Student: A phenylalanine sits on a strand of the phage protein Gp37/Gp68, where both a strand and a helix of this 77-residue minibinder reach it. How is the interface built around it?

The target sequence is: MGDLFHEEVSERFIAHIWQTMANYPHIVFQILTKRAERLSALSHNLPLLSNVWLGVSVEDQKSLYRIAHLRRASAALRFLSIEPLLEDLGEVDLSDMDWVIVGGESGYKARPLHADWVRALRNQCQEKEVAFFFKQWGGVNKKQSGHLLDGRVWEDYPKRREPV

The starting binder is: EREVELVARDPNGDVPVAVARVVVGEDHIRLEFGDLEVFEDPAAVDAVLAQLDASDLPPEKKAALRRILEGAREEAR

The two are predicted to dock like this:
Amino acid sequence: MGDLFHEEVSERFIAHIWQTMANYPHIVFQILTKRAERLSALSHNLPLLSNVWLGVSVEDQKSLYRIAHLRRASAALRFLSIEPLLEDLGEVDLSDMDWVIVGGESGYKARPLHADWVRALRNQCQEKEVAFFFKQWGGVNKKQSGHLLDGRVWEDYPKRREPV
Amino acid sequence: EREVELVARDPNGDVPVAVARVVVGEDHIRLEFGDLEVFEDPAAVDAVLAQLDASDLPPEKKAALRRILEGAREEAR
Repeated sequence: MGDLFHEEVSERFIAHIWQTMANYPHIVFQILTKRAERLSALSHNLPLLSNVWLGVSVEDQKSLYRIAHLRRASAALRFLSIEPLLEDLGEVDLSDMDWVIVGGESGYKARPLHADWVRALRNQCQEKEVAFFFKQWGGVNKKQSGHLLDGRVWEDYPKRREPV
Repeated sequence: EREVELVARDPNGDVPVAVARVVVGEDHIRLEFGDLEVFEDPAAVDAVLAQLDASDLPPEKKAALRRILEGAREEAR
């Protein structure tokens, strides 16, 4: 349950974290949360830092709503962490998204990951010029399953934007 | 990439509660904070700082994370 954007975390502490990140501009900080609504609300009171990338976790259809909240956040770069991808997400509105990371569930109880689910996300990322990173198929032996999609590695990163 | 779990322990529990997860890559740090209980207990924050100091993370990334955690200690009062 814990999360930087839990409502009991003070805005003073969040501001301290942002000030620290501003003092290390050579490090990219990727802030990942499931609390997309609070991220969106608080982001508008925080400095816009080019080295701070904001992201939300999306695993299934019921978590897709987080994307719209992230889209409304004040961010230099927005990313989706789809790790693990647990079902076909169909059409996804990738407007204003910069990076999508996809991976399968690992371990003995890993749920299956179908190639067509991954292809649909890759194709949508290509159409919208969103960086696509396919991390792994997962499963019981993730080394044996590997990370090739249609015979190639997909490890695109978004470009870091310079401050104006 | 290395994962560092910042952990609080339930004083009555037998299993540590993961409070934050930090993934350190070549050019980035990914932050996922865990349960708020770490931020309510300065001793728990000090335990996390000790784990950070003992780690072999690069010095500049340790410095950034240390500054963040020192703020968490202040938040805990």

Tutor: That is target F29, met by binder I29 and A64. The binder's third strand pairs with target V28, Q30 and L32 through backbone hydrogen bonds, while its third helix lies across target F13, I17, T20 and Y24. All structures and outcomes here are computed predictions, plausible but unverified by measurement. Each design is compared with the parent sequence, the best so far.

Student: Briefly, what do G34→L and L36→V together do to binding?

Tutor: They improve predicted binding, and both enter the parent sequence. Binder loop position 34 gives up its backbone hydrogen bond with target D3, and the leucine only grazes the target. In the first helix, V36 keeps the contact with target V9 and adds G2 and D3. The backbones of binder D35 and V36 now bond with target G2. The pair may seat the target's N-terminus better, though neither substitution can be credited alone.

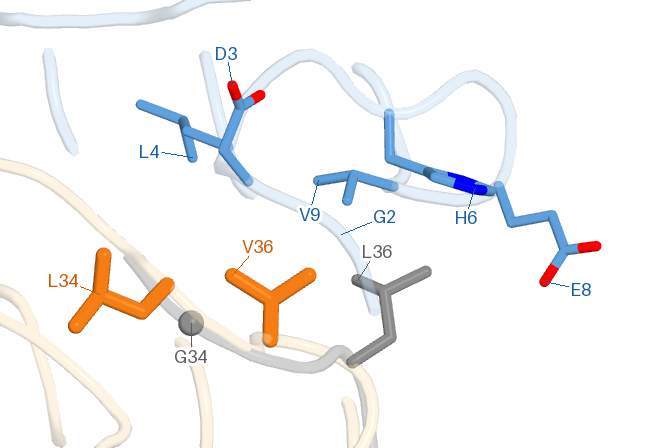
G34→L and L36→V near target G2, D3 and V9, with old side chains gray, new ones orange and target residues blue. Here and below, any dashes link polar atoms that lie close in one sampled model; only those that persist from model to model count as bonds in the text.

Student: In the model, does R30→H tighten or loosen the complex?

Tutor: It loosens the modelled complex, so R30 stays. On the third strand, histidine still touches and hydrogen-bonds to target Q30, and it also reaches L32. These contacts don't explain the loss.

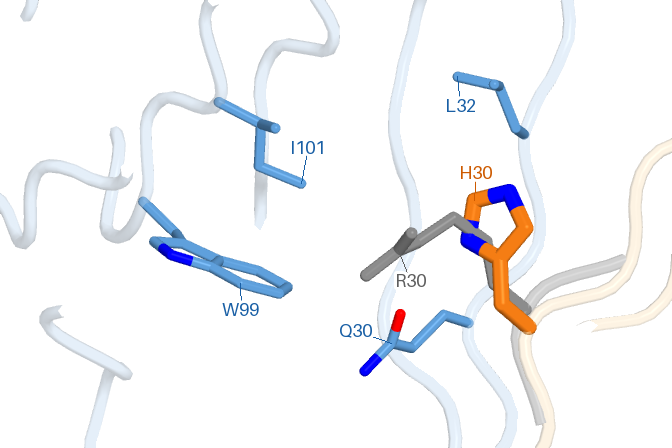
R30→H beside target Q30, L32, W99 and I101.

Student: Suppose F33→W were present. Would this be a poorer binder?

Tutor: Yes, a poorer one is predicted. Binder F33, at the end of that strand, rests against target D3, L4 and I17. Tryptophan meets target M1 and G2 instead, and the backbone bonds to G2 disappear. The larger ring probably cannot fit the same hydrophobic space.

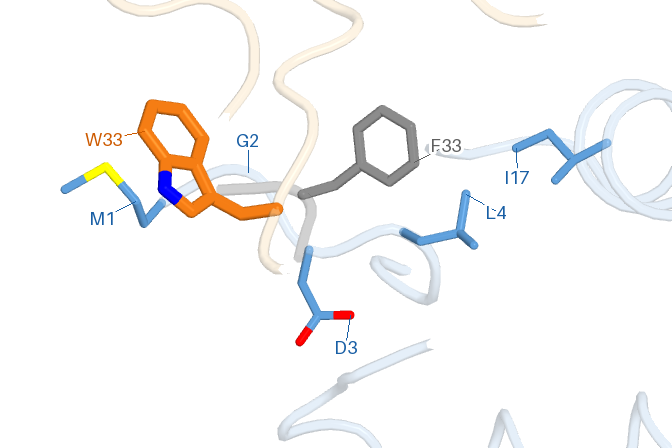
F33→W near target M1, G2, D3, L4 and I17.

Student: Pick the word for binding with L31→V and A63→K: stronger or weaker?

Tutor: Much weaker, by prediction. Valine preserves the strand pairing but loses leucine's contact with target I31. Position 63, in the binder's third helix, only brushes target Y24 either way. Shortening the strand side chain may leave a gap, but the lysine could also contribute.

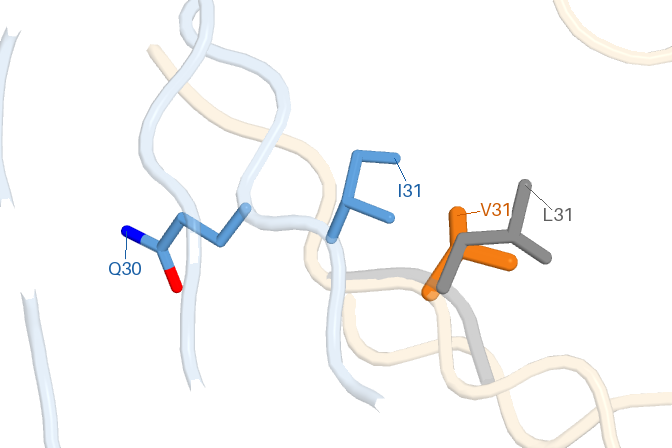
L31→V beside target Q30 and I31.

Student: What about F33→Y with A63→T?

Tutor: They impair predicted binding. Tyrosine leaves target D3, L4 and I17 for G2, while threonine remains at the fringe of target Y24. The binder also loses its backbone bonds to G2 and its contact with target I31. As with tryptophan, this suggests a space that suits an unadorned phenyl ring.

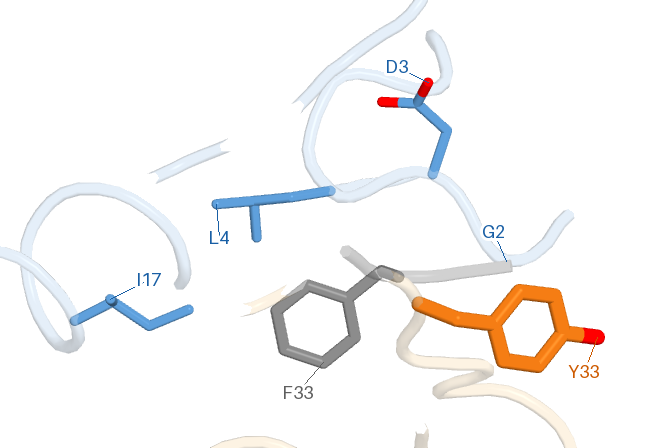
F33→Y near target G2, D3, L4 and I17.

Student: Do I29→S and E60→Q tighten or loosen the modelled complex?

Tutor: They loosen it greatly in the model, and the binder shifts position. Small, polar serine loses isoleucine's packing against target I27 and F29, along with its backbone bonds. Binder L31 now pairs with target V28, suggesting that the strand has slipped. In the third helix, glutamine touches target H26 but lacks glutamate's hydrogen bond to it and contact with Y24.

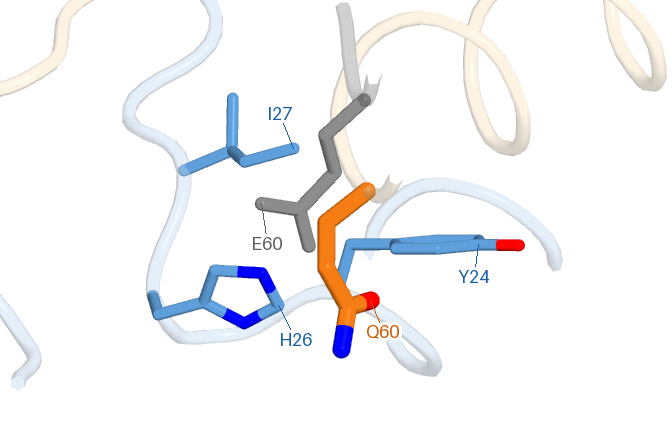
E60→Q beside target Y24, H26 and I27.

Student: Would R67→L make a poorer binder?

Tutor: Yes, a far poorer one is expected. This third-helix position keeps its backbone bond to target H16 and its contact with T20, and gains Y24. Elsewhere, however, the backbone bonds to target G2 vanish. The local contacts give no clear reason for so large a drop.

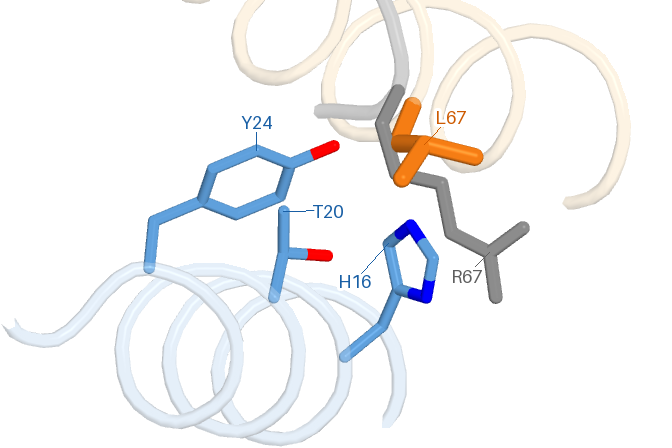
R67→L near target H16, T20 and Y24.

Student: Is binding stronger or weaker with E37→D?

Tutor: Weaker, in the prediction. Either acid in the binder's first helix sits near the like charge of target E8. With the shorter one, binder F33 leaves target L4 and I17, and binder D35 loses its bond to target G2. The cost may therefore be indirect.

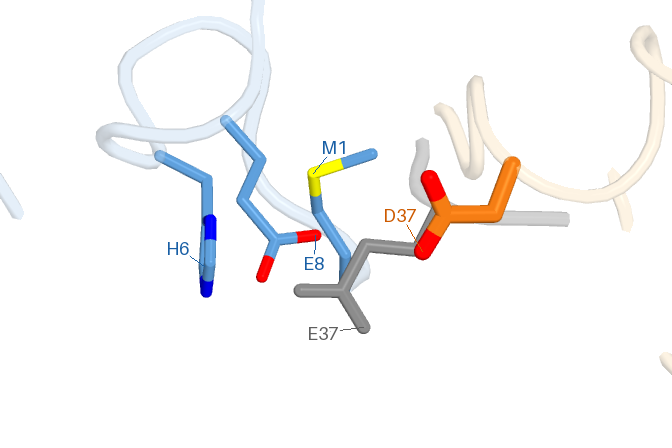
E37→D near target M1, H6 and E8.

Student: In short, how do H28→M and L34→Q affect binding?

Tutor: They impair it, the model predicts. On the strand, methionine covers target V28 and Q30 as histidine does. In the loop, glutamine makes a backbone bond with target G2, but binder D35 and V36 lose theirs, and F33 loses target L4. A salt bridge from binder R30 to target E83 apparently fails to compensate.

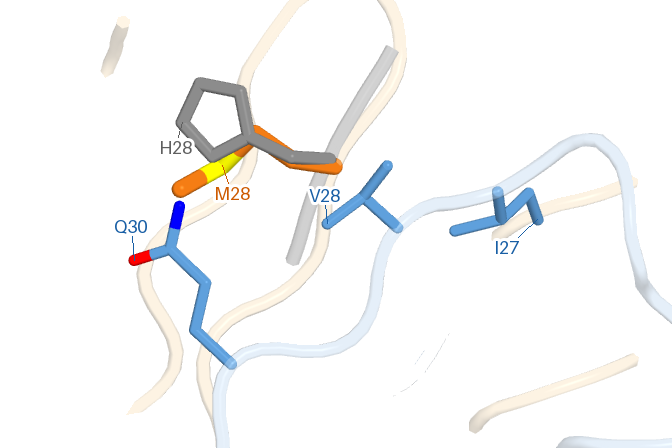
H28→M beside target I27, V28 and Q30.

Student: With L31→F and E60→S, is the complex tighter or looser?

Tutor: The computed complex is much looser. Phenylalanine still meets target I31 but loses the backbone bond with L32, and binder F33 comes away from target L4 and I17. Serine loses glutamate's hydrogen bond to target H26. Crowding on the strand and a shorter reach from the helix could both matter.

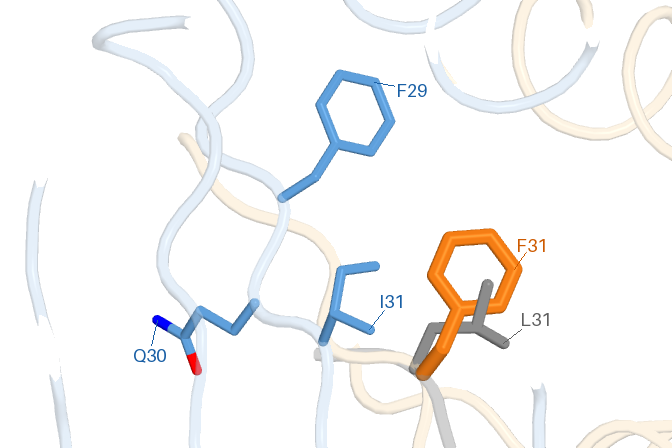
L31→F beside target F29, Q30 and I31.

Student: Suppose the binder carried R30→K and E32→F. Would it be poorer?

Tutor: Yes, far poorer by prediction. Lysine touches target Q30 without arginine's hydrogen bond, and phenylalanine lies against target L32 as glutamate does. Neighbouring binder F33 again loses target L4 and I17. Keeping the positive charge at position 30 does not preserve its bond, though the two effects cannot be separated.

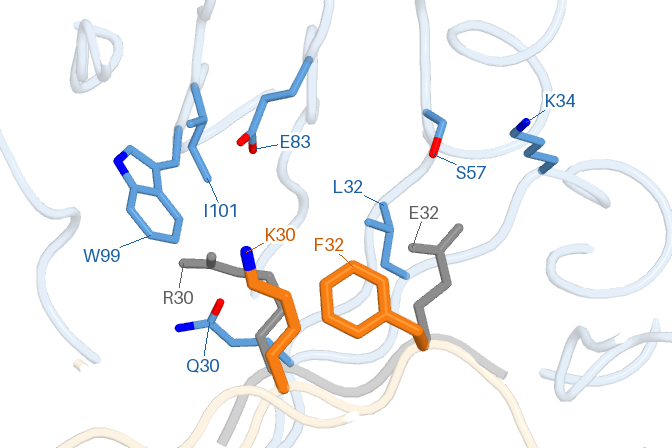
R30→K and E32→F near target Q30, L32, K34 and E83.

Student: Which word fits binding with I29→M and E60→S, stronger or weaker?

Tutor: Predicted binding is much weaker. Methionine keeps the strand pairing and target F29 but loses I27, while serine again lacks the bond to target H26. Branched isoleucine may fill this spot better, but E60→S appears in another much weaker design and could be responsible.

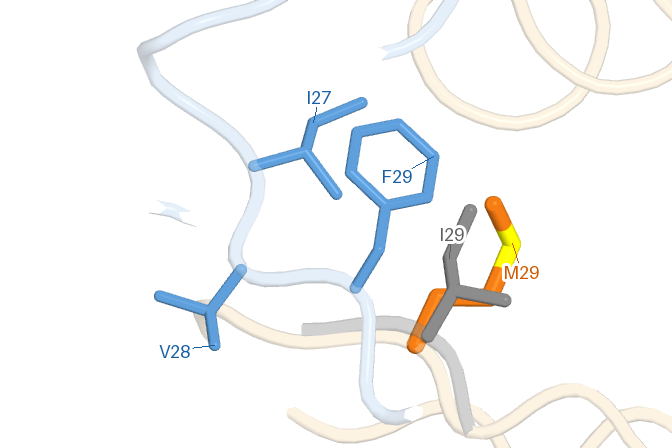
I29→M beside target I27, V28 and F29.

Student: Briefly, A64→P and binding?

Tutor: It improves predicted binding and joins G34→L and L36→V in the parent sequence. Proline touches target Y24 and F29, as alanine does. Around it, binder K61 gains target I27 and A63 gains Y24, while binder E60 loses Y24 and its bond to target H26. Proline often disrupts helices, but here its rigid ring may adjust how the early part of the third helix sits.

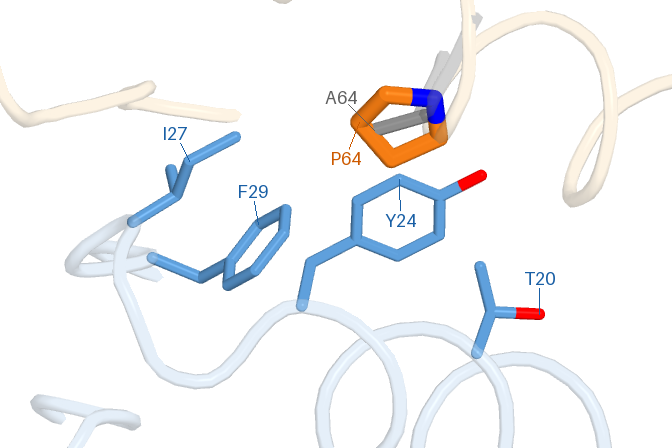
A64→P near target T20, Y24, I27 and F29.

Student: Does I68→L tighten or loosen that complex?

Tutor: It loosens the modelled complex greatly. Both isomers contact target I17 and T20 from the third helix, although binder E32 loses target L32. The position of the branch may matter, but the contacts hardly explain the size of the effect.

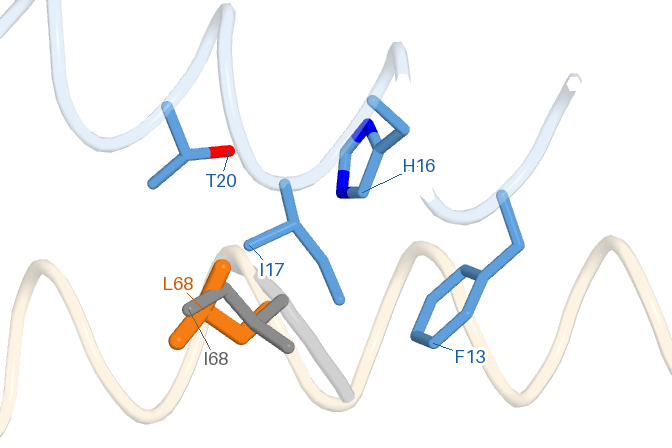
I68→L near target F13, H16, I17 and T20.

Student: Would a design with I29→W and E37→T bind more poorly?

Tutor: Yes, it is expected to bind far more poorly. Tryptophan retains the backbone bonds and target I27 and F29, and threonine removes the charge near target E8. Yet binder H28, E32 and V36 lose their packing with target Q30, L32 and V9, respectively. The bulky ring may displace the surrounding interface.

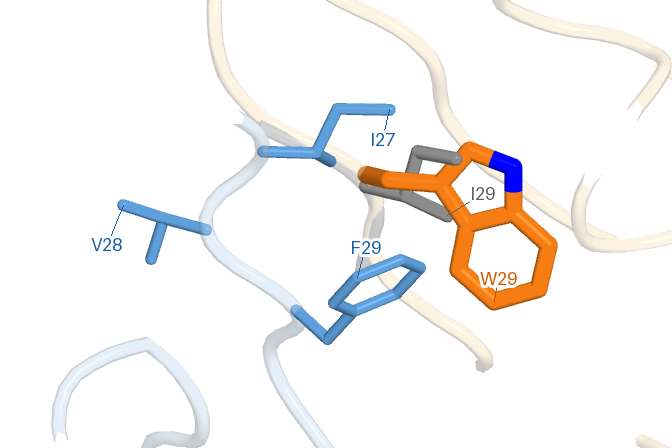
I29→W beside target I27, V28 and F29.

Student: Stronger or weaker with V36→P and I68→F?

Tutor: Weaker, as computed. Phenylalanine keeps target I17 and T20 and adds M21 and F29. Proline trades target V9 for H6 and loses the backbone bond with G2, plausibly because it has no amide hydrogen to donate. Broader packing at one position does not ensure a better design.

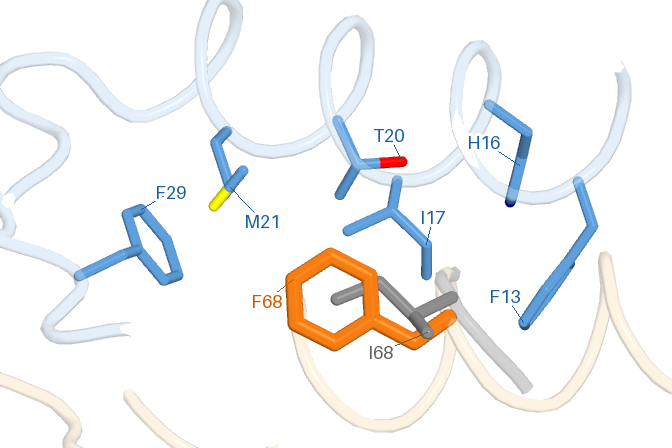
I68→F near target I17, T20, M21 and F29.

Student: What does R67→E do to binding?

Tutor: It has essentially no predicted effect, so R67 stays. Glutamate keeps the backbone bond to target H16, touches T20 and Y24, and hydrogen-bonds to Y24. Since leucine fares badly in the earlier parent sequence, polarity may matter more here than the sign of the charge.

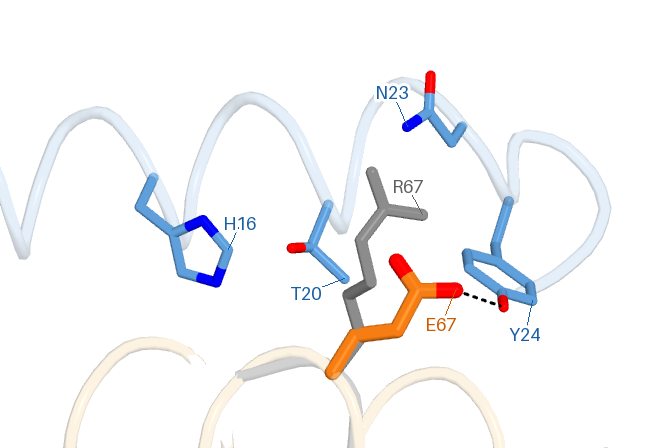
R67→E near target H16, T20, N23 and Y24.

Student: Which design is best overall?

Tutor: The one carrying G34→L, L36→V and A64→P. It is predicted to bind far better than the start, with a confidently modelled interface.

Its sequence is: EREVELVARDPNGDVPVAVARVVVGEDHIRLEFLDVEVFEDPAAVDAVLAQLDASDLPPEKKAPLRRILEGAREEAR

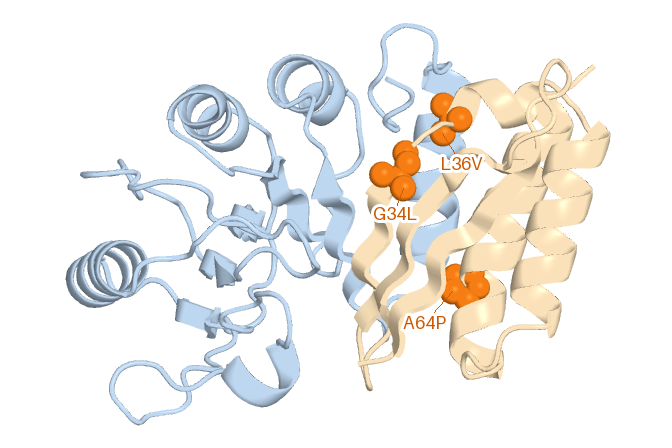
The whole final complex, with the target pale blue, the binder pale orange, and the side chains from G34→L, L36→V and A64→P as orange spheres.

Student: So what does this target want from a binder?

Tutor: The predictions favor a strand paired with target V28, Q30 and L32, bearing closely fitted hydrophobic side chains: binder I29 against target I27 and F29, L31 against target I31, and F33 against target L4 and I17. Arginine is preferred at binder position 30. Beyond the strand, they favor L34 with V36, whose backbone can bond to target G2, and glutamate at 37.

On the binder's third helix, they favor P64 against target Y24 and F29, I68 against target I17 and T20, and a charged residue at 67. They disfavor larger rings at 33 and leucine at 67 or 68. Resizing 29 or 31, replacing E60 or putting proline at 36 also looks unfavorable, although that evidence comes only from paired substitutions.